Nanobody substitutions against a putative pre-16S rRNA nuclease

Target, a putative pre-16S rRNA nuclease from Verrucomicrobiota: MRILALDHGTKRIGVATSDELRMMAHPLEYIDAEPFAGVLDRIRVLVREKEVGQIIVGMPRRMDGSYGEAAARTKEFVNVLREAIPLPIRTWDERLTSVAANRALNEGGVKRGDRKERVDAMAAAILLQSYLDSLGPE

Starting nanobody, numbered sequentially along the chain: QVQLVESGGGLVQAGGSLRLSCVVSGSISSSDDMGWYRQAPGKQRELVAAIYSDGSTNYVDSVKGRFTISKDNAKKTVYLQMNSLKPEDTADYFCNLWRANNPSADVWGQGTQVTVSS

All structures and binding effects here are predictions from computer-generated interfaces, not measurements.

Mutant 1. For the Asn102Ser and Ser104Thr variant, binding is predicted to be worse than for the starting design. In the binder's CDR3, Ser104 rests against target Leu135, whereas Thr104 finds no lasting partner, and Ser102, like Asn102, only grazes the target. Binder Pro103 also loses target Tyr131, suggesting that the loop fits this helix less well. The starting sequence remains the working design.

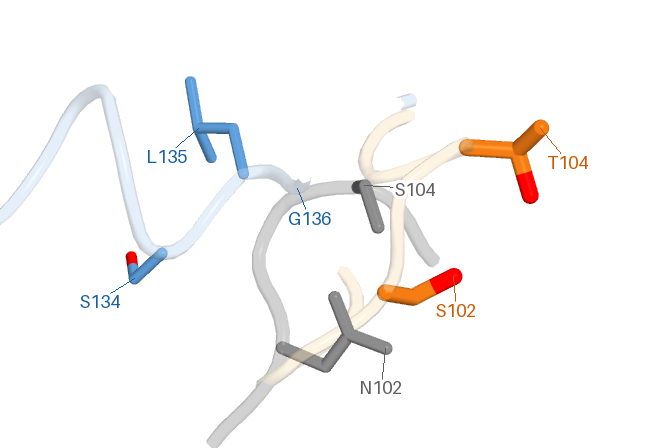
Asn102Ser and Ser104Thr near target Ser134, Leu135 and Gly136, with old side chains gray, new ones orange and target residues blue. Each close-up shows one of several predicted models, with close polar atoms joined by dashes; the text goes by what most predictions agree on, which may be fewer bonds.

Mutant 2. With Tyr52Phe in CDR2 and Trp98His in CDR3, the binder is expected to bind far less avidly. Tyr52 lies against target Arg82 and Ile89 and hydrogen bonds to the Ile89 backbone, while Trp98 covers target Pro88 and Arg90. The mutant cannot be placed reliably on the target. Phenylalanine lacks the hydroxyl and histidine offers a smaller ring, so either loss could be responsible.

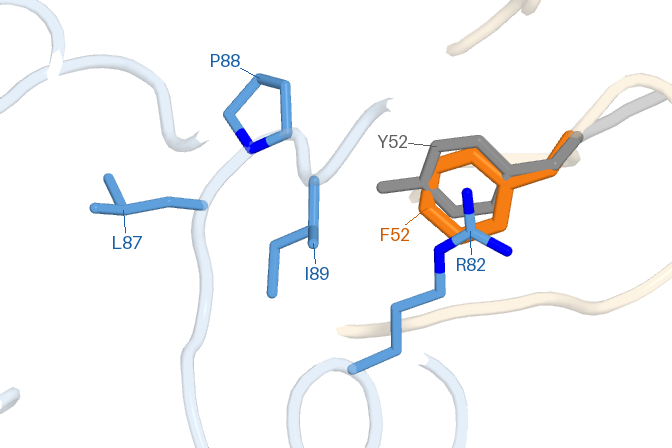
Tyr52Phe laid onto the earlier pose, with target Arg82, Pro88 and Ile89.

Mutant 3. With Ser31Ile in CDR1 and Asn101Gly in CDR3 introduced, predicted affinity rises. Position 31 has no stable contact before or after. Asn101 has none either, but Gly101 forms backbone-to-backbone hydrogen bonds with target Tyr131 and Ser134, perhaps because glycine lets the loop bend closer to the helix. The binder shifts, and its Asp33, Ala100 and Pro103 gain packing against target Arg90, Tyr131 and Leu21, respectively. Binder Val60 leaves target Pro86, Pro103 leaves target Tyr131, and Arg99 loses its backbone hydrogen bond to target Arg90. Both substitutions enter the working design.

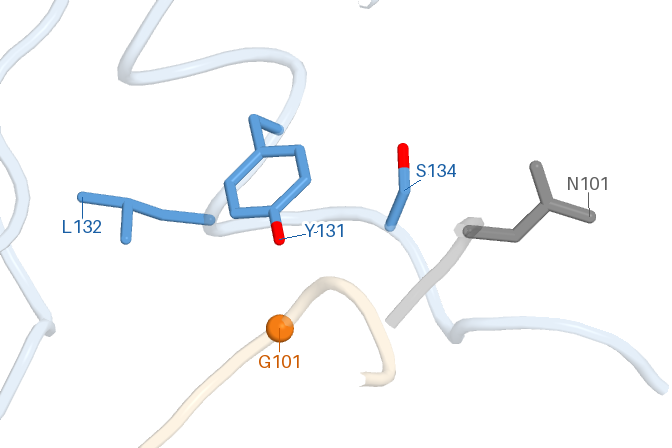
Asn101Gly with target Tyr131, Leu132 and Ser134, the old binder laid onto the new pose.

Mutant 4. For the Tyr52Asn and Gly101Thr variant, modelled binding is far worse, and no dependable arrangement of the complex emerges. Asparagine is probably too short to replace the ring lying across target Arg82, Ile89 and Arg90. Branched threonine may also restrict the backbone shape that lets Gly101 bond to the target helix.

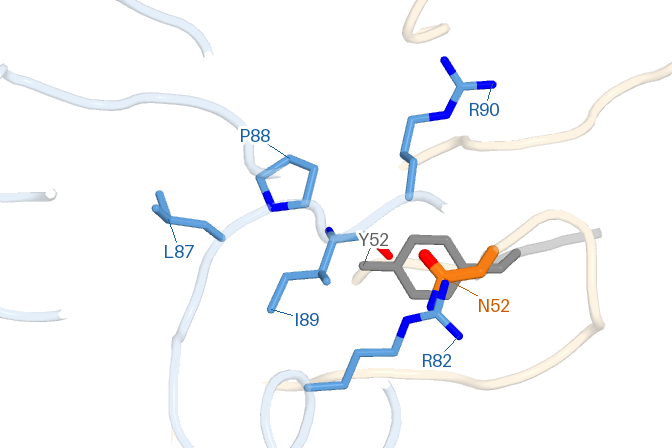
Tyr52Asn laid onto the earlier pose, with target Arg82, Ile89 and Arg90.

Mutant 5. With Asn102Ser and Ala105Gly, both in CDR3, the binder is predicted to bind less avidly. Position 102 trades glancing contacts with target Arg22 and Leu132 for equally faint ones with Leu135 and Gly136, and position 105 stays unengaged. The cost appears indirect: binder Ala100 comes off target Tyr131, and binder Pro103 off target Leu21 and Arg22.

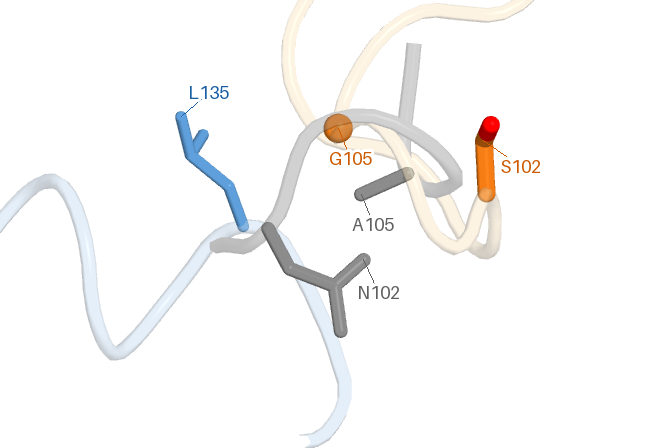
Asn102Ser and Ala105Gly with target Leu135, the old binder laid onto the new pose.

Mutant 6. With Tyr52Phe and Asn102Gln introduced, computed affinity falls sharply, and the binder's placement becomes uncertain. Asn102 only brushes the target, whereas Tyr52 hydrogen bonds to the backbone of target Ile89. As in mutant 2, the missing hydroxyl is a plausible cause, although the longer glutamine may also disturb CDR3.

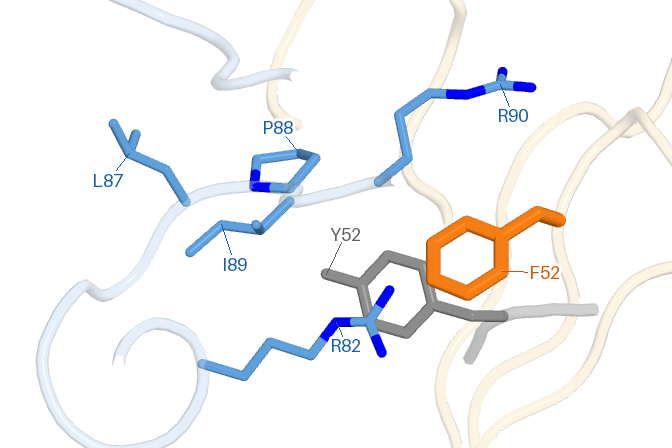
Tyr52Phe with target Arg82, Ile89 and Arg90.

Mutant 7. For the Asn58Leu and Gly101Ala variant, predicted binding is much worse. Asn58, in CDR2, leans on target Arg82 and hydrogen bonds to the backbone of target Ile85 and Leu87. Leucine is similar in size but its side chain cannot make those bonds, and alanine may stiffen CDR3. No reliable complex is available to separate these explanations.

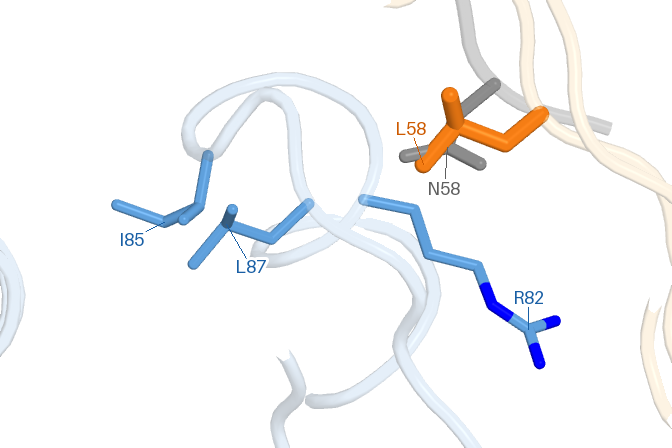
Asn58Leu with target Arg82, Ile85 and Leu87.

Mutant 8. With Ser56Gln in CDR2 and Trp98Glu, the binder is expected to bind much less avidly, and its position is unresolved. Ser56 only skims target Arg82, but Trp98 packs against target Pro88 and Arg90 and makes a backbone hydrogen bond to the latter. Glutamate could in principle pair with that arginine, yet charge seems a poor substitute for the broad indole surface.

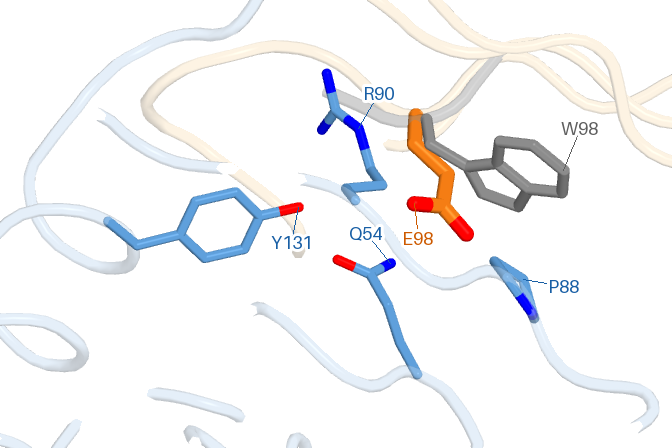
Trp98Glu laid onto the earlier pose, with target Pro88, Arg90 and Tyr131.

Mutant 9. With Asn58Phe and Pro103Tyr introduced, predicted affinity drops steeply, leaving no trustworthy model of the contacts. Phenylalanine lacks the amide with which Asn58 holds the backbone of target Ile85 and Leu87. In CDR3, tyrosine replaces a compact, rigid proline seated against target Leu21 and Arg22. Either aromatic ring may be too bulky for its site.

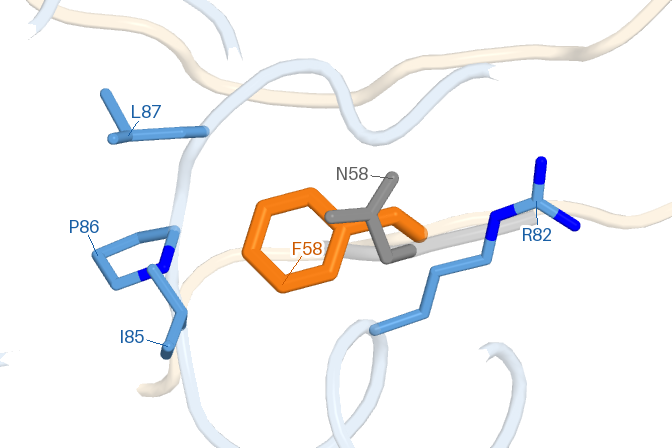
Asn58Phe laid onto the earlier pose, with target Arg82, Ile85 and Leu87.

Mutant 10. For the Trp98His and Gly101Leu variant, computed binding is far worse, with no convincing fit to the target. Histidine would cover less of target Pro88 and Arg90 than tryptophan does. Leucine adds bulk where the binder's backbone meets target Tyr131 and Ser134, so two CDR3 attachments may suffer together.

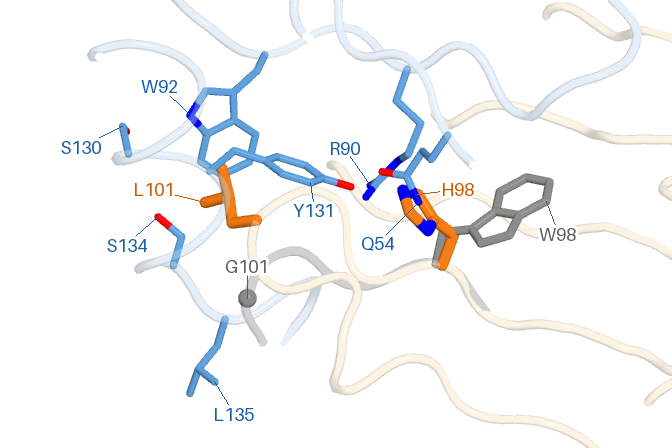
Trp98His and Gly101Leu laid onto the earlier pose, with target Arg90, Tyr131 and Ser134.

Mutant 11. With Ala100Val and Asn102Ser, the binder is predicted to hold the target less avidly. Ala100, in CDR3, nestles against target Trp92, Tyr131 and Ser134, whereas Val100 merely grazes target Gly136. The binder shifts, its Pro103 loses target Leu21, and Ser102 only brushes that leucine. Valine may be too large for the site, though Asn102Ser also appears in mutants 1 and 5 and could contribute.

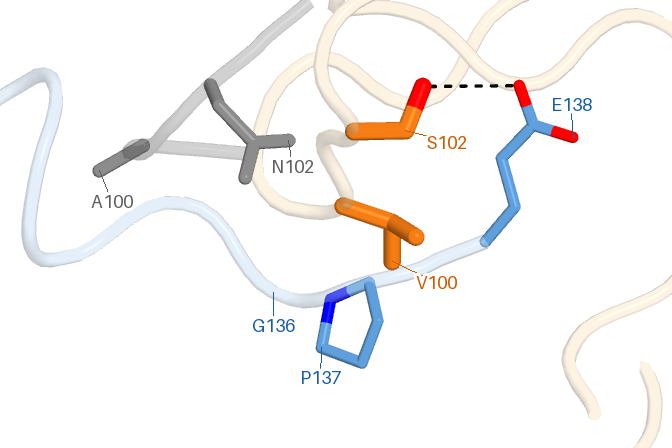
Ala100Val and Asn102Ser with target Gly136, Pro137 and Glu138, the old binder laid onto the new pose.

Mutant 12. With Ser29Arg in CDR1 and Trp98Tyr introduced, modelled affinity falls sharply. Neither residue at position 29 engages the target. Tyr98 keeps only a faint contact with target Arg90, without tryptophan's packing or backbone hydrogen bond. As the binder moves, its Ala100 loses target Tyr131 and its Pro103 loses target Leu21 and Arg22. This suggests that an aromatic ring at position 98 is not enough by itself.

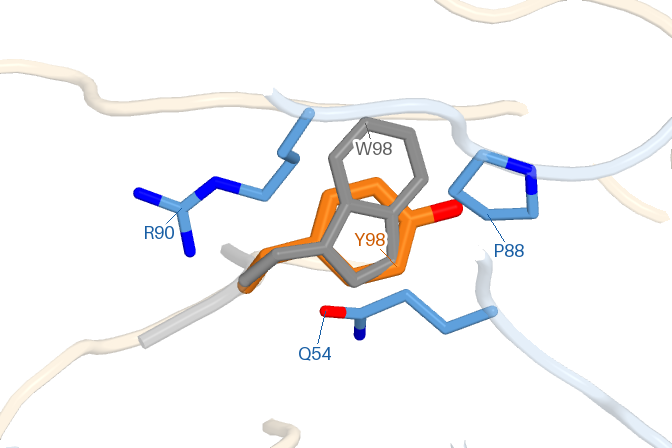
Trp98Tyr with target Gln54, Pro88 and Arg90.

Mutant 13. For the Arg99Lys and Ala100Gly variant, binding is predicted to be worse. Arg99 only skims target Arg90 and Tyr131, while Lys99 forms a salt bridge with target Glu138, and binder Val60 regains target Pro86. However, Gly100 lacks alanine's packing against target Trp92, Tyr131 and Ser134. Binder Pro103 also leaves target Leu21, and binder Asp106 loses a salt bridge with target Arg22. These losses apparently outweigh the new charge pair.

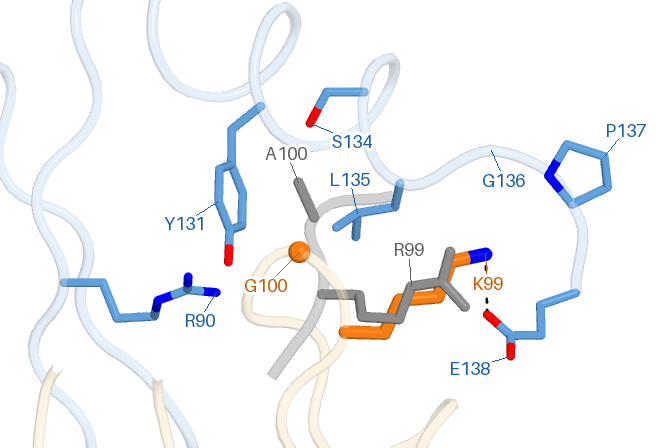
Arg99Lys and Ala100Gly with target Arg90, Tyr131 and Glu138.

Mutant 14. With Asn58Tyr and Pro103Lys, the binder is expected to bind far less avidly and cannot be positioned with confidence. Tyrosine can hydrogen bond, but probably reaches too far to replace Asn58 at target Ile85 and Leu87. Lysine removes proline's constraint on CDR3 and would bring a positive charge near target Arg22.

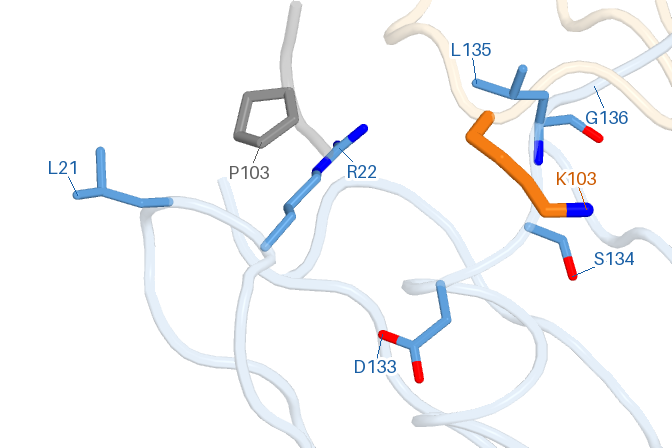
Pro103Lys laid onto the earlier pose, with target Leu21, Arg22 and Asp133.

Mutant 15. With Thr57Val in CDR2 and Trp98Arg introduced, predicted affinity falls a long way, and the new contacts cannot be assigned. Thr57 has only a marginal contact with target Arg82. The likelier cause is at position 98, where arginine would remove the indole packing and set a like charge beside target Arg90.

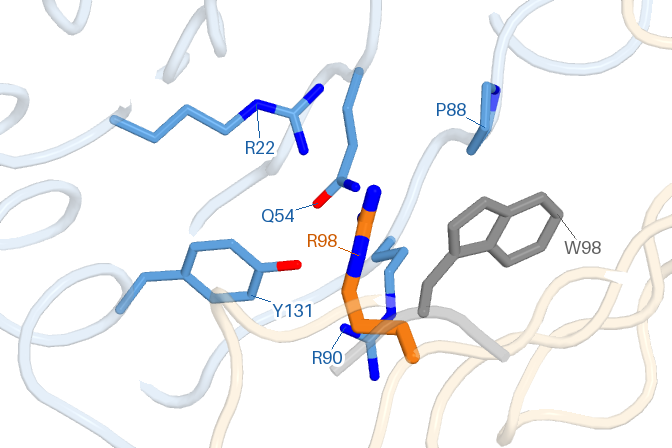
Trp98Arg laid onto the earlier pose, with target Arg22, Pro88 and Arg90.

Mutant 16. For the Arg99Asn and Pro103Asn variant, modelled binding is much worse, with no well-defined complex. Arg99 touches target Arg90 and Tyr131 only lightly, so its contacts explain little. Replacing Pro103 may loosen CDR3 and undo its packing against target Leu21 and Arg22, which would also fit mutants 9 and 14.

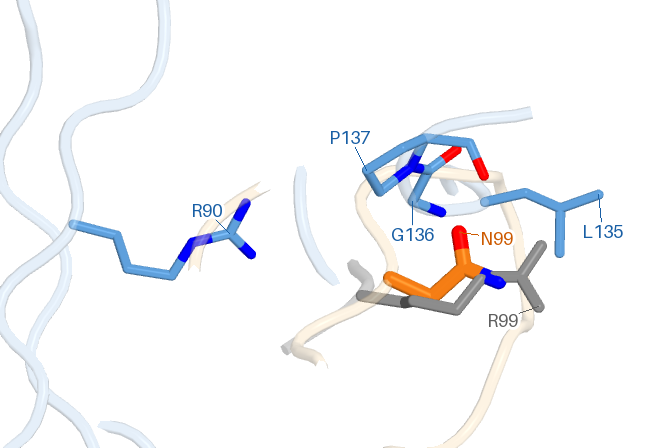
Arg99Asn laid onto the earlier pose, with target Arg90 and Leu135.

Mutant 17. With Ser27Asn in CDR1 and Tyr52Asp, the binder is predicted to bind much less avidly, and its orientation is uncertain. Ser27 has no regular partner on the target. Aspartate at position 52 complements the charge of target Arg82 and Arg90, but has no ring to lay against them and probably cannot reach the backbone of target Ile89.

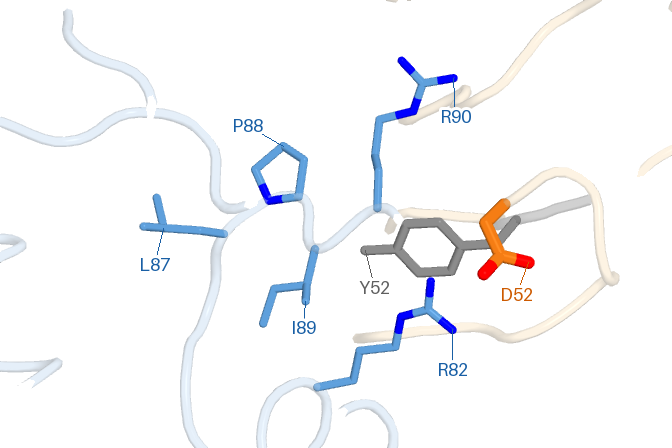
Tyr52Asp laid onto the earlier pose, with target Arg82, Ile89 and Arg90.

Mutant 18. With Ser104Thr and Ala105Leu introduced in CDR3, predicted affinity rises. Ser104 has no lasting contact in the working design, whereas Thr104 packs against target Ser134 and Leu135 and hydrogen bonds to Ser134, both backbone to backbone and through a side chain. Position 105 remains unengaged. The binder shifts: its Asn96 and Trp98 gain hydrogen bonds to target Arg90 and Tyr131, respectively, and its Val60 returns to target Pro86. Binder Asp33, Trp98 and Ala100 give up their respective packing against target Arg90, Pro88 and Tyr131. Threonine's hydroxyl and methyl suit a serine and leucine patch, but Ser104Thr makes no such contacts in mutant 1, so its value probably depends on the surrounding loop. Both substitutions are kept.

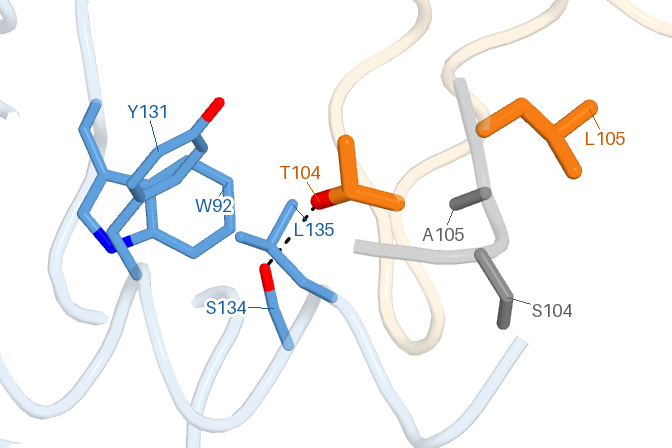
Ser104Thr and Ala105Leu with target Tyr131, Ser134 and Leu135, the old binder laid onto the new pose.

The best design overall is mutant 18, which carries Ser31Ile, Asn101Gly, Ser104Thr and Ala105Leu. Its interface is modelled with confidence, and it is predicted to bind far better than the starting design.

Final sequence: QVQLVESGGGLVQAGGSLRLSCVVSGSISSIDDMGWYRQAPGKQRELVAAIYSDGSTNYVDSVKGRFTISKDNAKKTVYLQMNSLKPEDTADYFCNLWRAGNPTLDVWGQGTQVTVSS

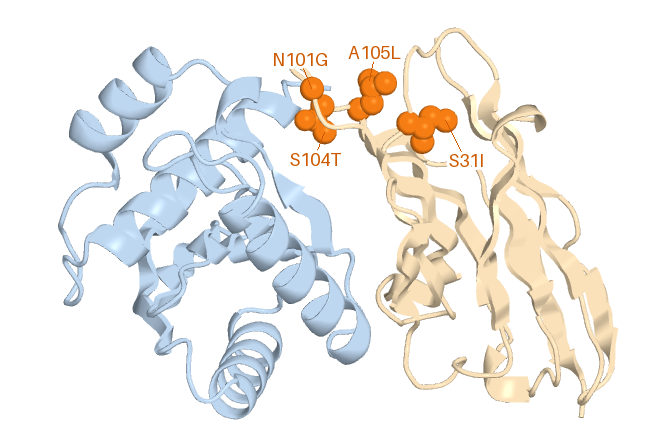
The whole final complex, with the target pale blue, the binder pale orange and side chains that differ from the start as orange spheres.

The predictions favor a binder built around Tyr52, Asn58 and Trp98. Position 52 appears to need both a ring and a hydroxyl, for target Arg82 and the Ile89 backbone. Position 58 suits a short amide that bonds to the backbone of target Ile85 and Leu87. Position 98 suits a full indole, which in the final design lies against target Arg90, Trp92 and Tyr131. Every mutant altering one of these three is predicted to bind far worse, although substitutions always come in pairs, so individual roles are inferred. Around them, and never varied, binder Asp33 forms a salt bridge with target Arg90, binder Asp54 pairs with target Lys75 and Arg82, and framework Tyr37, Leu47 and Val60 cover the target loop from Pro86 to Pro88.

In CDR3, the predictions favor a loop that sits close to the target helix bearing Tyr131, Ser134 and Leu135, with small Ala100, flexible Gly101, and Thr104 accompanied by Leu105. They also favor keeping Asn102 and Pro103, perhaps for loop shape. They argue against bulk at positions 100 and 101, hydrophobic or aromatic replacements for Asn58, and trading the ring at position 52 or 98 for a charge, even one that complements the target's arginines.